# Mutating a minibinder against a Sphingobacterium response regulator

The target is a response regulator from Sphingobacterium.

Target sequence: MADYNVVLIDDNAIFRFIFENMVKNIENITIDFISYENALDALGALTAPNQMNSKMPDYIFVDINMPYMSGWEMMDKIQEESYRFILTSKIFIISSSHLESDKQKINQYPFILDYVQKPLNKEKLKELLTNA

Starting binder: DDEEEEEYVEAERLFYRALEAFARAQIKSRKSGGGKDYKSSLKDFVESIKKELMREILEKYLEEFEDDLEEYVRQSSAKAAA

Structure prediction before any mutation:
Amino acid sequence: MADYNVVLIDDNAIFRFIFENMVKNIENITIDFISYENALDALGALTAPNQMNSKMPDYIFVDINMPYMSGWEMMDKIQEESYRFILTSKIFIISSSHLESDKQKINQYPFILDYVQKPLNKEKLKELLTNA
Amino acid sequence: DDEEEEEYVEAERLFYRALEAFARAQIKSRKSGGGKDYKSSLKDFVESIKKELMREILEKYLEEFEDDLEEYVRQSSAKAAA
């Protein structure tokens, strides 16, 4: 049984690979990791009629700049539908943007825990998973 | 200020595009069994990045993820060989 279930949503295959390696190499923590390359596949999986005794993700990391449905459009959808996973999952936005207006935008979504700027290293990721 | 932050964001986007192109080229090279070795190709890629903001991003990226990038290329090449 894993200590944490972690989901990443990012259309960049290299980043998904690196992120997976970072979470799986955190010492003394066992991570069950799943990634999606787009928001629609992720939403489909997160909202599927799953076993209710199956643990929802503990952490969901969402990249902003994705084709078709951006991370912000995904957050809009989640807020409009009021999906139950936001009650238990800690949601982080990941972006390369340093713009203060982008960072401030998370305030429009009470279920978003924090804005995490790329590049994200293993030490920062460990802090997010252990102090959140 | 917003203009300086926009330059950084754009530099980072350009960097990731260049990195993806580099990785794809290396995957293709390994599948064909030819070309320069990975280390030499990475050195050439590093030298090709001239914009100062992109070089700063590149240096930080490689400090953390150089081995991960090589492993990505290696595994992606092996997976597609089936």
């Amino acid at each position: 049984m894993a200590d944490y279930n972690v989901v990443l949503i990012d259309d960049n295959a290299i980043f998904r690979f690196i992120f997976e390696n970072m979470v799986k190499n955190i010492e003394n923590i066992t991570i069950d990791f799943i990634s999606y390359e787009n928001a629609l596949d992720a939403l489909g999986a997160l909202t599927a009629p799953n076993q209710m005794n199956s643990k929802m993700p503990d952490y969901i990391f969402v990249d902003i700049n994705m084709p078709y449905m951006s991370g912000w459009e995904m957050m809009d959808k989640i807020q409009e539908e009021s999906y139950r996973f936001i009650l238990t999952s800690k949601i982080f936005i990941i972006s390369s943007s340093h713009l203060e207006s982008d960072k401030q935008k998370i305030n429009q979504y009470p279920f978003i825990l924090d804005y995490v700027q790329k590049p994200l290293n293993k030490e920062k990721l460990k802090e997010l998973l252990t102090n959140a | 200020d917003d203009e300086e932050e926009e330059e950084y964001v754009e530099a980072e986007r350009l960097f990731y595009r260049a990195l993806e192109a580099f990785a794809r080229a290396q995957i293709k090279s390994r599948k064909s069994g030819g070309g320069k070795d990975y280390k030499s190709s990475l050195k050439d890629f590093v030298e090709s990045i001239k914009k100062e903001l992109m070089r700063e991003i590149l240096e930080k990226y490689l400090e953390e993820f150089e081995d991960d990038l090589e492993e990505y290329v290696r595994q992606s090449s092996a997976k597609a060989a089936a």

Every structure and binding outcome here is a prediction from modeled complexes, and none is measured.

## Mutant 1: D2W

Binder D2, at the start of helix 1, only grazes target L99. D2W leaves the predicted hold on the target about as it was. Tryptophan also just brushes L99, so the extra bulk seems to find little to rest on. The starting design stays.

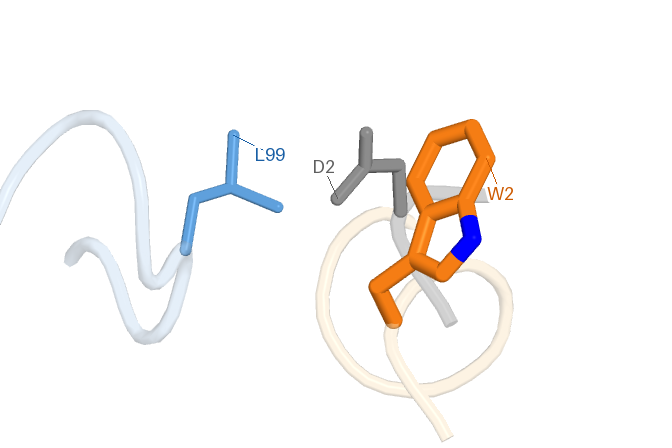
D2W beside target L99, with the old side chain in gray, the new one in orange and target residues in blue. Only one of the repeated predictions is pictured each time, with dashes for its possible hydrogen bonds; only those that persist from model to model count as bonds in the text.

## Mutant 2: F65Y

Let's talk about F65Y. Binder F65, in helix 3, sits against target I18 and M22. The mutation is predicted to help binding, and it is kept.

Tyrosine contacts target F15, I18 and P119 and hydrogen bonds to the backbone of L120. The ring still suits this greasy patch, and the hydroxyl probably adds a directional anchor. Elsewhere, binder Y8 picks up target S96 and S97, binder E64 reaches target P119, and binder E5 loses target H98.

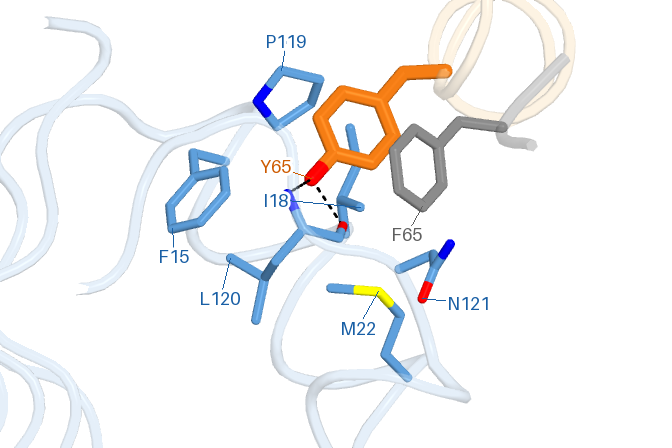
F65Y with target F15, I18, M22, P119 and L120.

## Mutant 3: Y61F

Binder Y61, one turn earlier in helix 3, now only skims target I14 and I18. The prediction for Y61F is favorable, so it carries forward.

Phenylalanine settles against target I18, and binder Y16 gains contact with target N12. The tyrosine hydroxyl had no hydrogen bond to the target, so removing it likely lets the ring sit closer to the nonpolar surface.

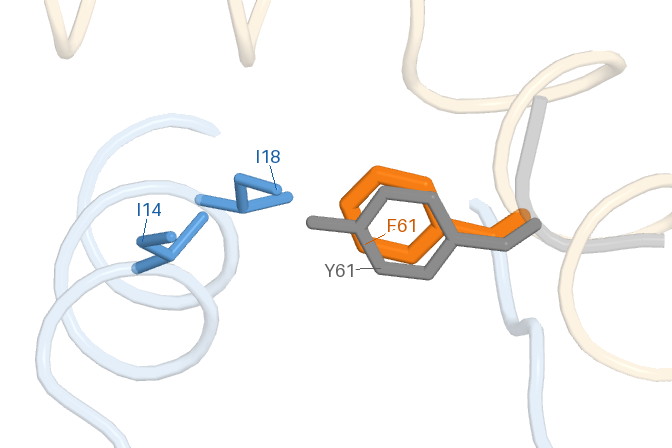
Y61F with target I14 and I18.

## Mutant 4: E5W + D68I

Binder E5, in helix 1, lies against the like-charged target D102, while binder D68, in helix 3, touches target I18. Judged against the best design so far, E5W + D68I confers diminished predicted binding and is dropped.

W5 rests on target H98 and L99, I68 spreads over target F17, I18, N21 and M22, and binder E20 meets target I14. Losing a repulsion and adding hydrophobic contact both sound helpful, so the contacts don't explain the result.

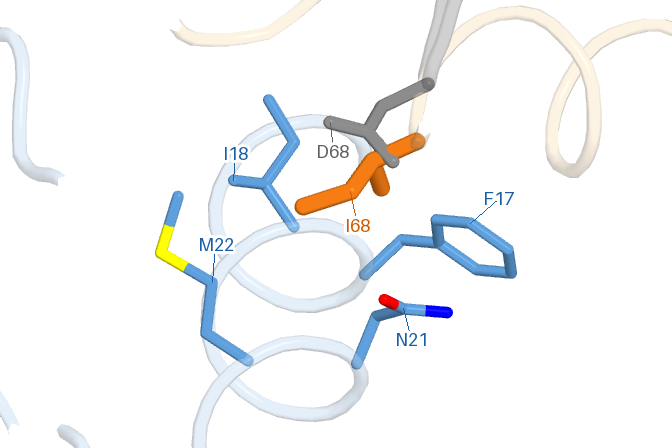
D68I with target F17, I18, N21 and M22.

## Mutant 5: F61M + E64D

In helix 3, binder F61 leans on target I18 and binder E64 on target P119. When you put in F61M + E64D, predicted affinity falls sharply, and the pair is discarded.

The complex cannot be modeled reliably, so there are no new contacts to read. Methionine gives up the rigid ring and aspartate shortens the reach, and either could be responsible.

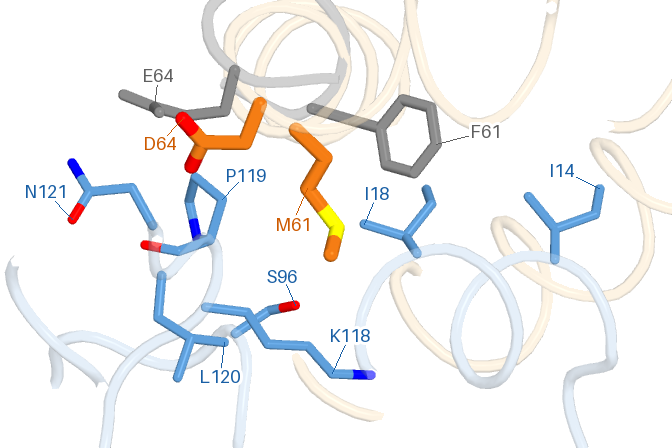
F61M + E64D laid onto the earlier design's pose, with target I14, I18 and P119.

## Mutant 6: D68I

Here is D68I alone, again replacing the aspartate next to target I18. With it installed, the design is predicted to be a far inferior binder, so D68 stays.

Isoleucine touches target F17, I18 and N21, but the binder shifts. Binder E12 trades its hydrogen bond to target S96 for one to H98, and binder Y16 and E64 lose target N12 and P119, respectively. A bulkier nonpolar group may push the helices out of register. Mutant 4 suffers less, which hints that E5W partly compensates.

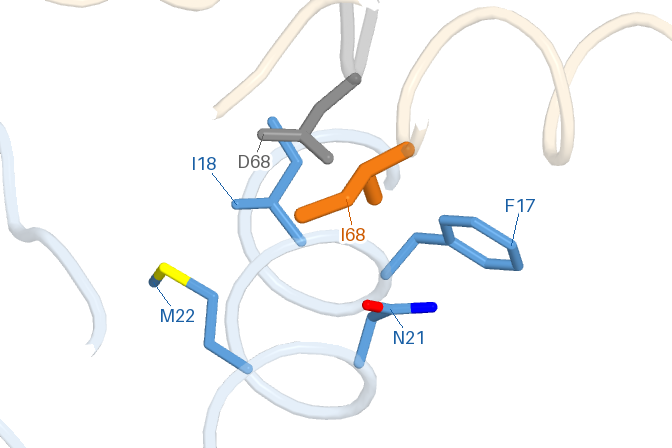
D68I with target F17, I18, N21 and M22.

## Mutant 7: L19A

Binder L19, in helix 1, rests against target I14. L19A leaves the modeled hold looser and is not kept.

Alanine hardly reaches I14, and a new contact between binder F61 and target K118 doesn't make up for it. Leucine's length is probably needed to cover this hydrophobic residue.

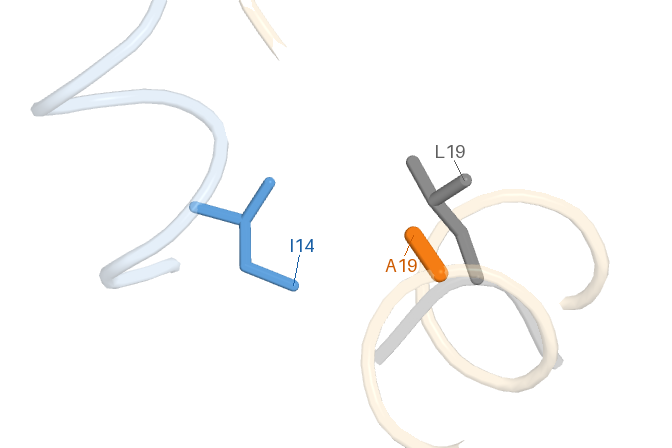
L19A near target I14, with the old binder laid onto the new pose.

## Mutant 8: E64N + Y65T

Let's look at E64N + Y65T. Binder E64 touches target P119, and binder Y65 contacts target F15, I18, M22 and P119 while bonding to the L120 backbone. The pair is predicted to hurt binding badly and is rejected.

No trustworthy pose emerges. Threonine should be too short to do tyrosine's job, although E64N may share the blame.

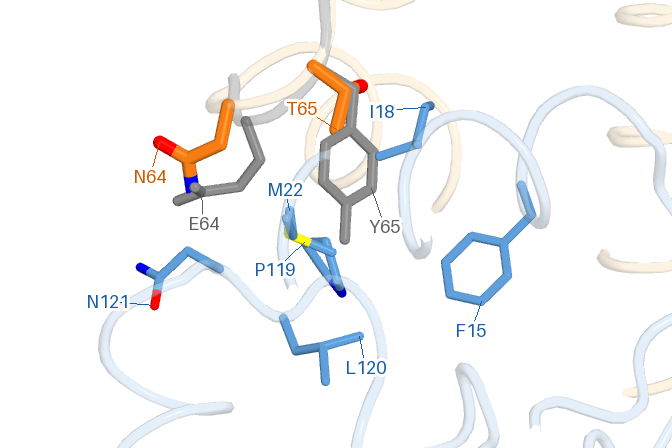
E64N + Y65T laid onto the earlier design's pose, with target F15, I18, M22, P119 and L120.

## Mutant 9: E12H

Binder E12, in helix 1, hydrogen bonds to target S96 and forms a salt bridge with K118, though it also sits near the acidic D63. The computed effect of E12H is unfavorable, so glutamate stays.

Histidine keeps the S96 bond and escapes the repulsion, but loses the salt bridge. That suggests pairing with K118 is worth more than avoiding D63.

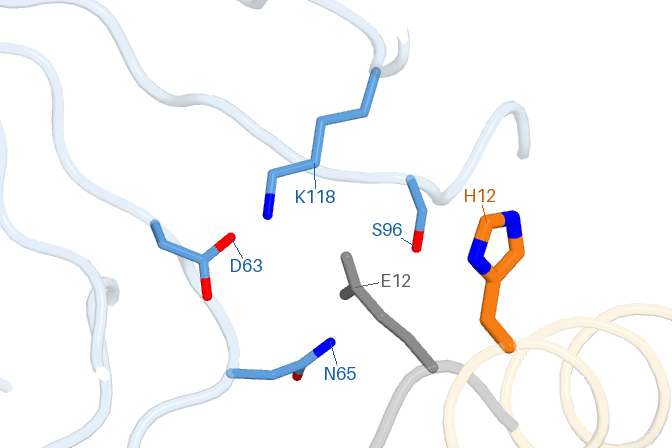
E12H with target D63, N65, S96 and K118.

## Mutant 10: A23V + E71M

Binder A23, in helix 1, makes glancing contact with target I14, and binder E71, in helix 3, lies on target F17. Against the best design so far, A23V + E71M confers no real change in predicted binding, and neither is adopted.

Valine reaches I14, methionine stays on F17, and binder R13 gains a hydrogen bond to target N65. Extra hydrophobicity at these spots seems to buy little.

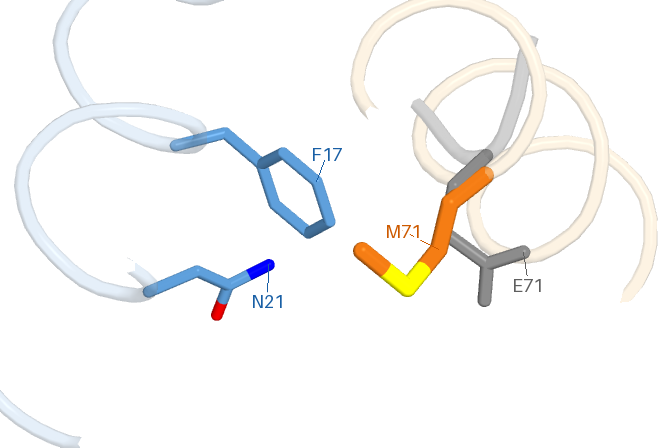
E71M with target F17 and N21.

## Mutant 11: Y16F + Y72F

Binder Y16, in helix 1, touches target N12, and binder Y72, in helix 3, covers target I14 and F17. When you remove both hydroxyls with Y16F + Y72F, predicted affinity drops steeply, so both tyrosines stay.

F16 keeps N12 and adds target I14, F15 and I18, F72 keeps its partners, and binder L69 meets target I18. These contacts don't account for the loss, and this mutant can't separate the two mutations.

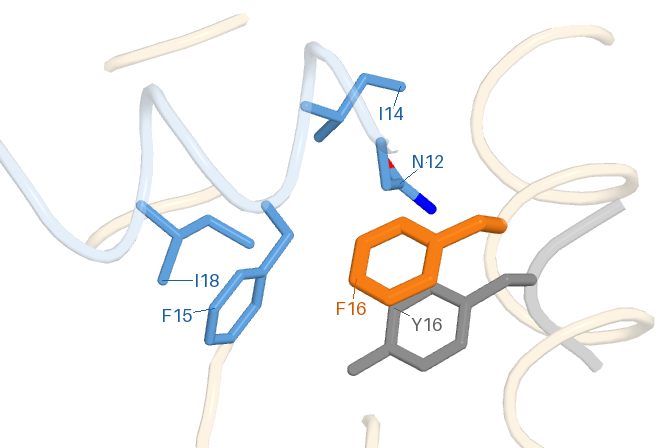
Y16F with target N12, I14, F15 and I18, the old binder laid onto the new pose.

## Mutant 12: F61L + E64L

Back to binder F61 and E64, which touch target I18 and P119. With F61L + E64L installed, the binder is predicted to be much weaker, and the pair is dropped.

The model finds no dependable placement. As in mutant 5, the ring and the glutamate go together, so I can't say which matters. Hydrophobicity alone apparently isn't enough here.

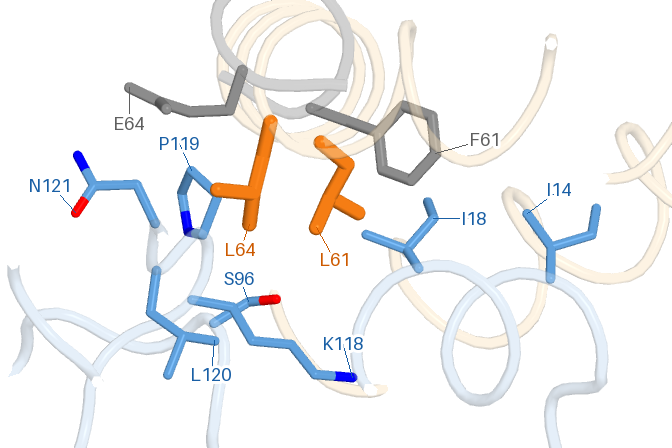
F61L + E64L laid onto the earlier design's pose, with target I14, I18 and P119.

## Mutant 13: D1E + I57L

Binder D1, at the chain's tip, brushes target S101, and binder I57, in helix 3, has no consistent target partner. D1E + I57L leaves the predicted hold essentially as it was and isn't carried forward.

E1 makes no lasting contact, and L57 just grazes target S96. Both are conservative swaps at the fringe, which probably explains the flat response.

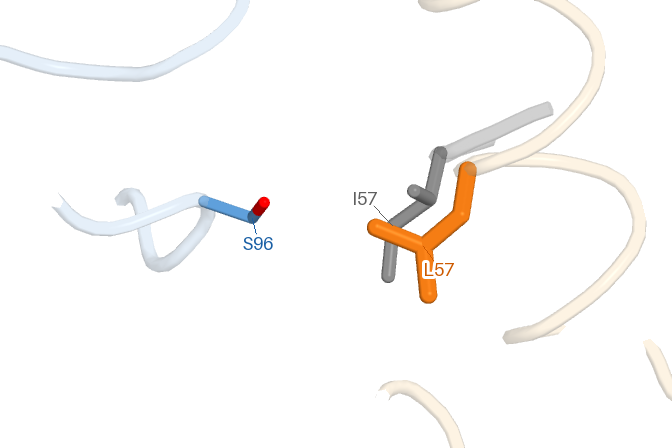
I57L with target S96.

## Mutant 14: E4H

Now let's talk about E4H. Binder E4, early in helix 1, lies against target L99. The mutation is predicted to hurt binding, so E4 remains.

Histidine has no stable contact with the target. Glutamate's flexible stem may reach the leucine in a way the ring cannot.

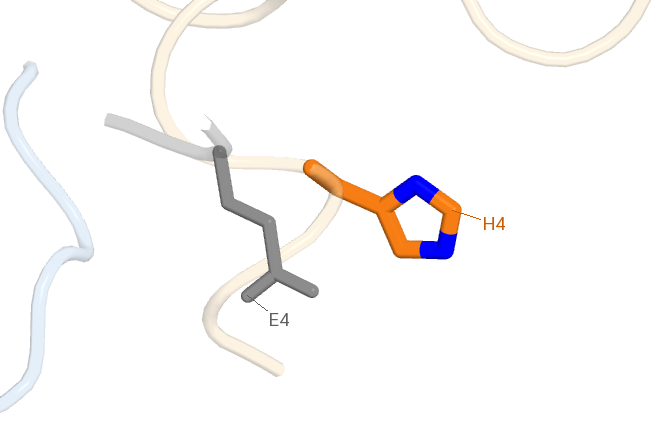
E4H with the old binder laid onto the new pose and no target residue close enough to draw.

## Mutant 15: Y72F

This time Y72F comes alone, at the binder tyrosine covering target I14 and F17. The prediction is strongly unfavorable, and Y72 stays.

Phenylalanine touches the same two residues and binder D2 gains target L99, but binder Y65 loses its hydrogen bond to the target L120 backbone. The Y72 hydroxyl may help position helix 3 indirectly, though the contacts don't show how. This mutation could by itself account for mutant 11.

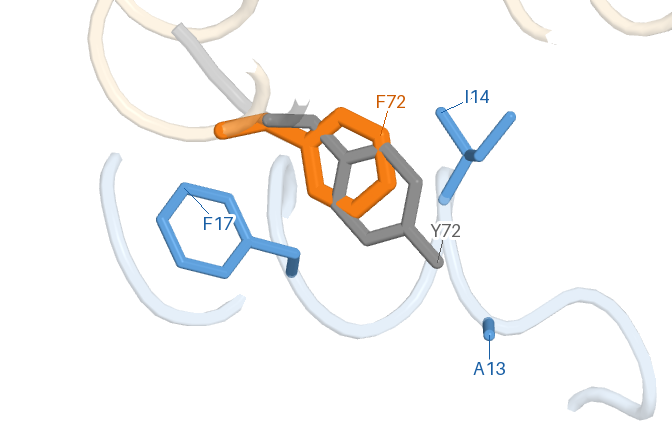
Y72F with target A13, I14 and F17.

## Mutant 16: V9E + K60L

Binder V9, in helix 1, hydrogen bonds through its backbone to target N65, and binder K60, in helix 3, touches target P119. Judged against the best design so far, V9E + K60L confers improved predicted binding, and both are kept.

E9 retains the backbone bond, L60 stays on P119, and binder R13 now rests against target N65. Leucine plausibly suits the nonpolar proline ring better than lysine does, but neither mutation is tested alone.

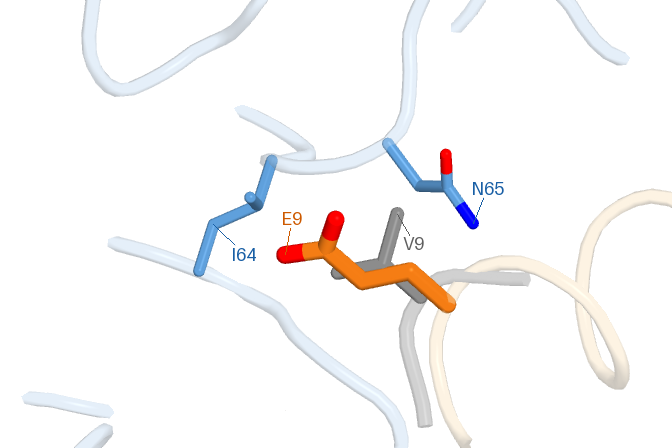
V9E with target I64 and N65.

## Mutant 17: D68L

Binder D68 still sits against target I18. When you put in D68L, predicted affinity falls a long way, so it is discarded.

No reliable complex is modeled. Leucine and isoleucine branch differently yet both fare badly, which suggests this position needs aspartate's small size or its charge, despite the greasy neighbor.

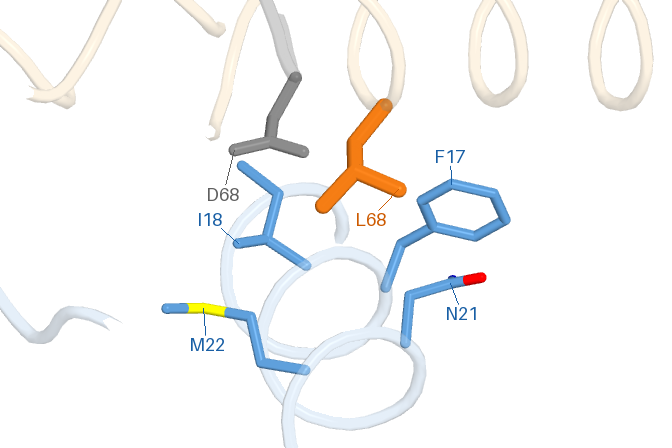
D68L with target F17, I18, N21 and M22.

## Mutant 18: E5S + Y8I

In helix 1, binder E5 hydrogen bonds to target S101 but crowds the acidic D102, while binder Y8 lies on target S96 and S97. With E5S + Y8I installed, the design is predicted to be a superior binder, and both carry forward.

S5 hydrogen bonds to D102, turning a repulsion into an attraction. I8 contacts S97 and L99, giving that leucine an aliphatic partner. Both look sensible, and the credit can't be divided.

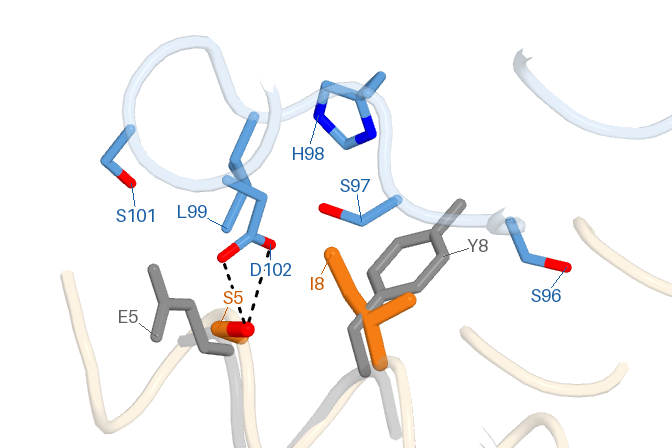
E5S + Y8I with target S96, S97, L99, S101 and D102.

## Mutant 19: E71K

Binder E71 lies along target F17. E71K leaves the predicted hold about the same and is not adopted.

Lysine also rests on F17. Since methionine did too, the contact probably uses the side chain's carbon stem, whatever is at its tip.

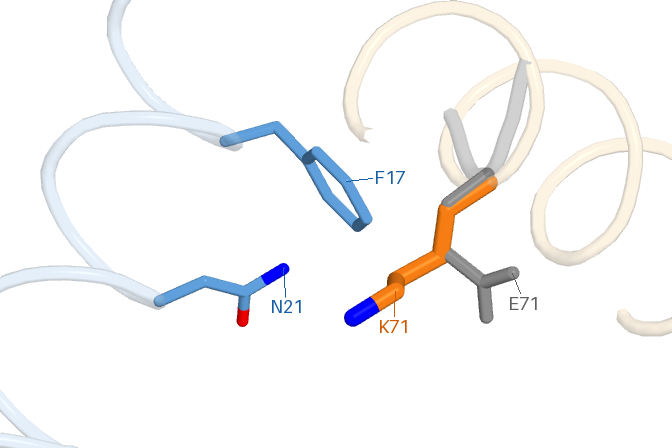
E71K with target F17 and N21.

## The best design and what the target wants

The best design is mutant 18, carrying E5S + Y8I + V9E + K60L + Y61F + F65Y. It is predicted to bind far better than the start, with a confidently modeled interface.

Final binder: DDEESEEIEEAERLFYRALEAFARAQIKSRKSGGGKDYKSSLKDFVESIKKELMREILELFLEEYEDDLEEYVRQSSAKAAA

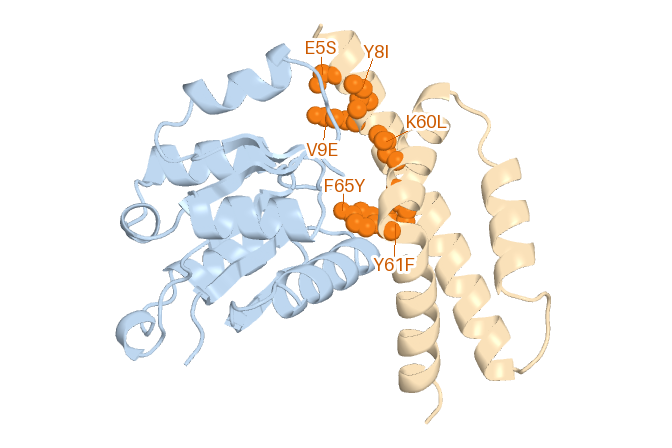
The final complex, with the target in pale blue, the binder in pale orange and the side chains that differ from the start as orange spheres.

The predictions favor aromatic cover from binder helix 3 over the target's hydrophobic patch: phenylalanine at 61 on I18, tyrosine at 65 reaching the L120 backbone, and tyrosine at 72 on I14 and F17. Binder L19 helps cover target I14, and binder L60 and E64 flank target P119.

Along binder helix 1, they favor E12 paired with target K118 and S96, and E4 against target L99. They also favor small, polar S5 beside target D102 together with aliphatic I8, and E9 together with L60, though each is supported only as a pair. Binder position 71 looks tolerant of long side chains.

The changes to avoid in the binder, going by these models, are isoleucine or leucine at 68, phenylalanine at 72, alanine at 19, histidine at 4 or 12, and replacing E64 along with either F61 or Y65. Added hydrophobic contact is no guarantee, and hydroxyls need judging one at a time: the predictions favor them at 65 and 72 but not at 61.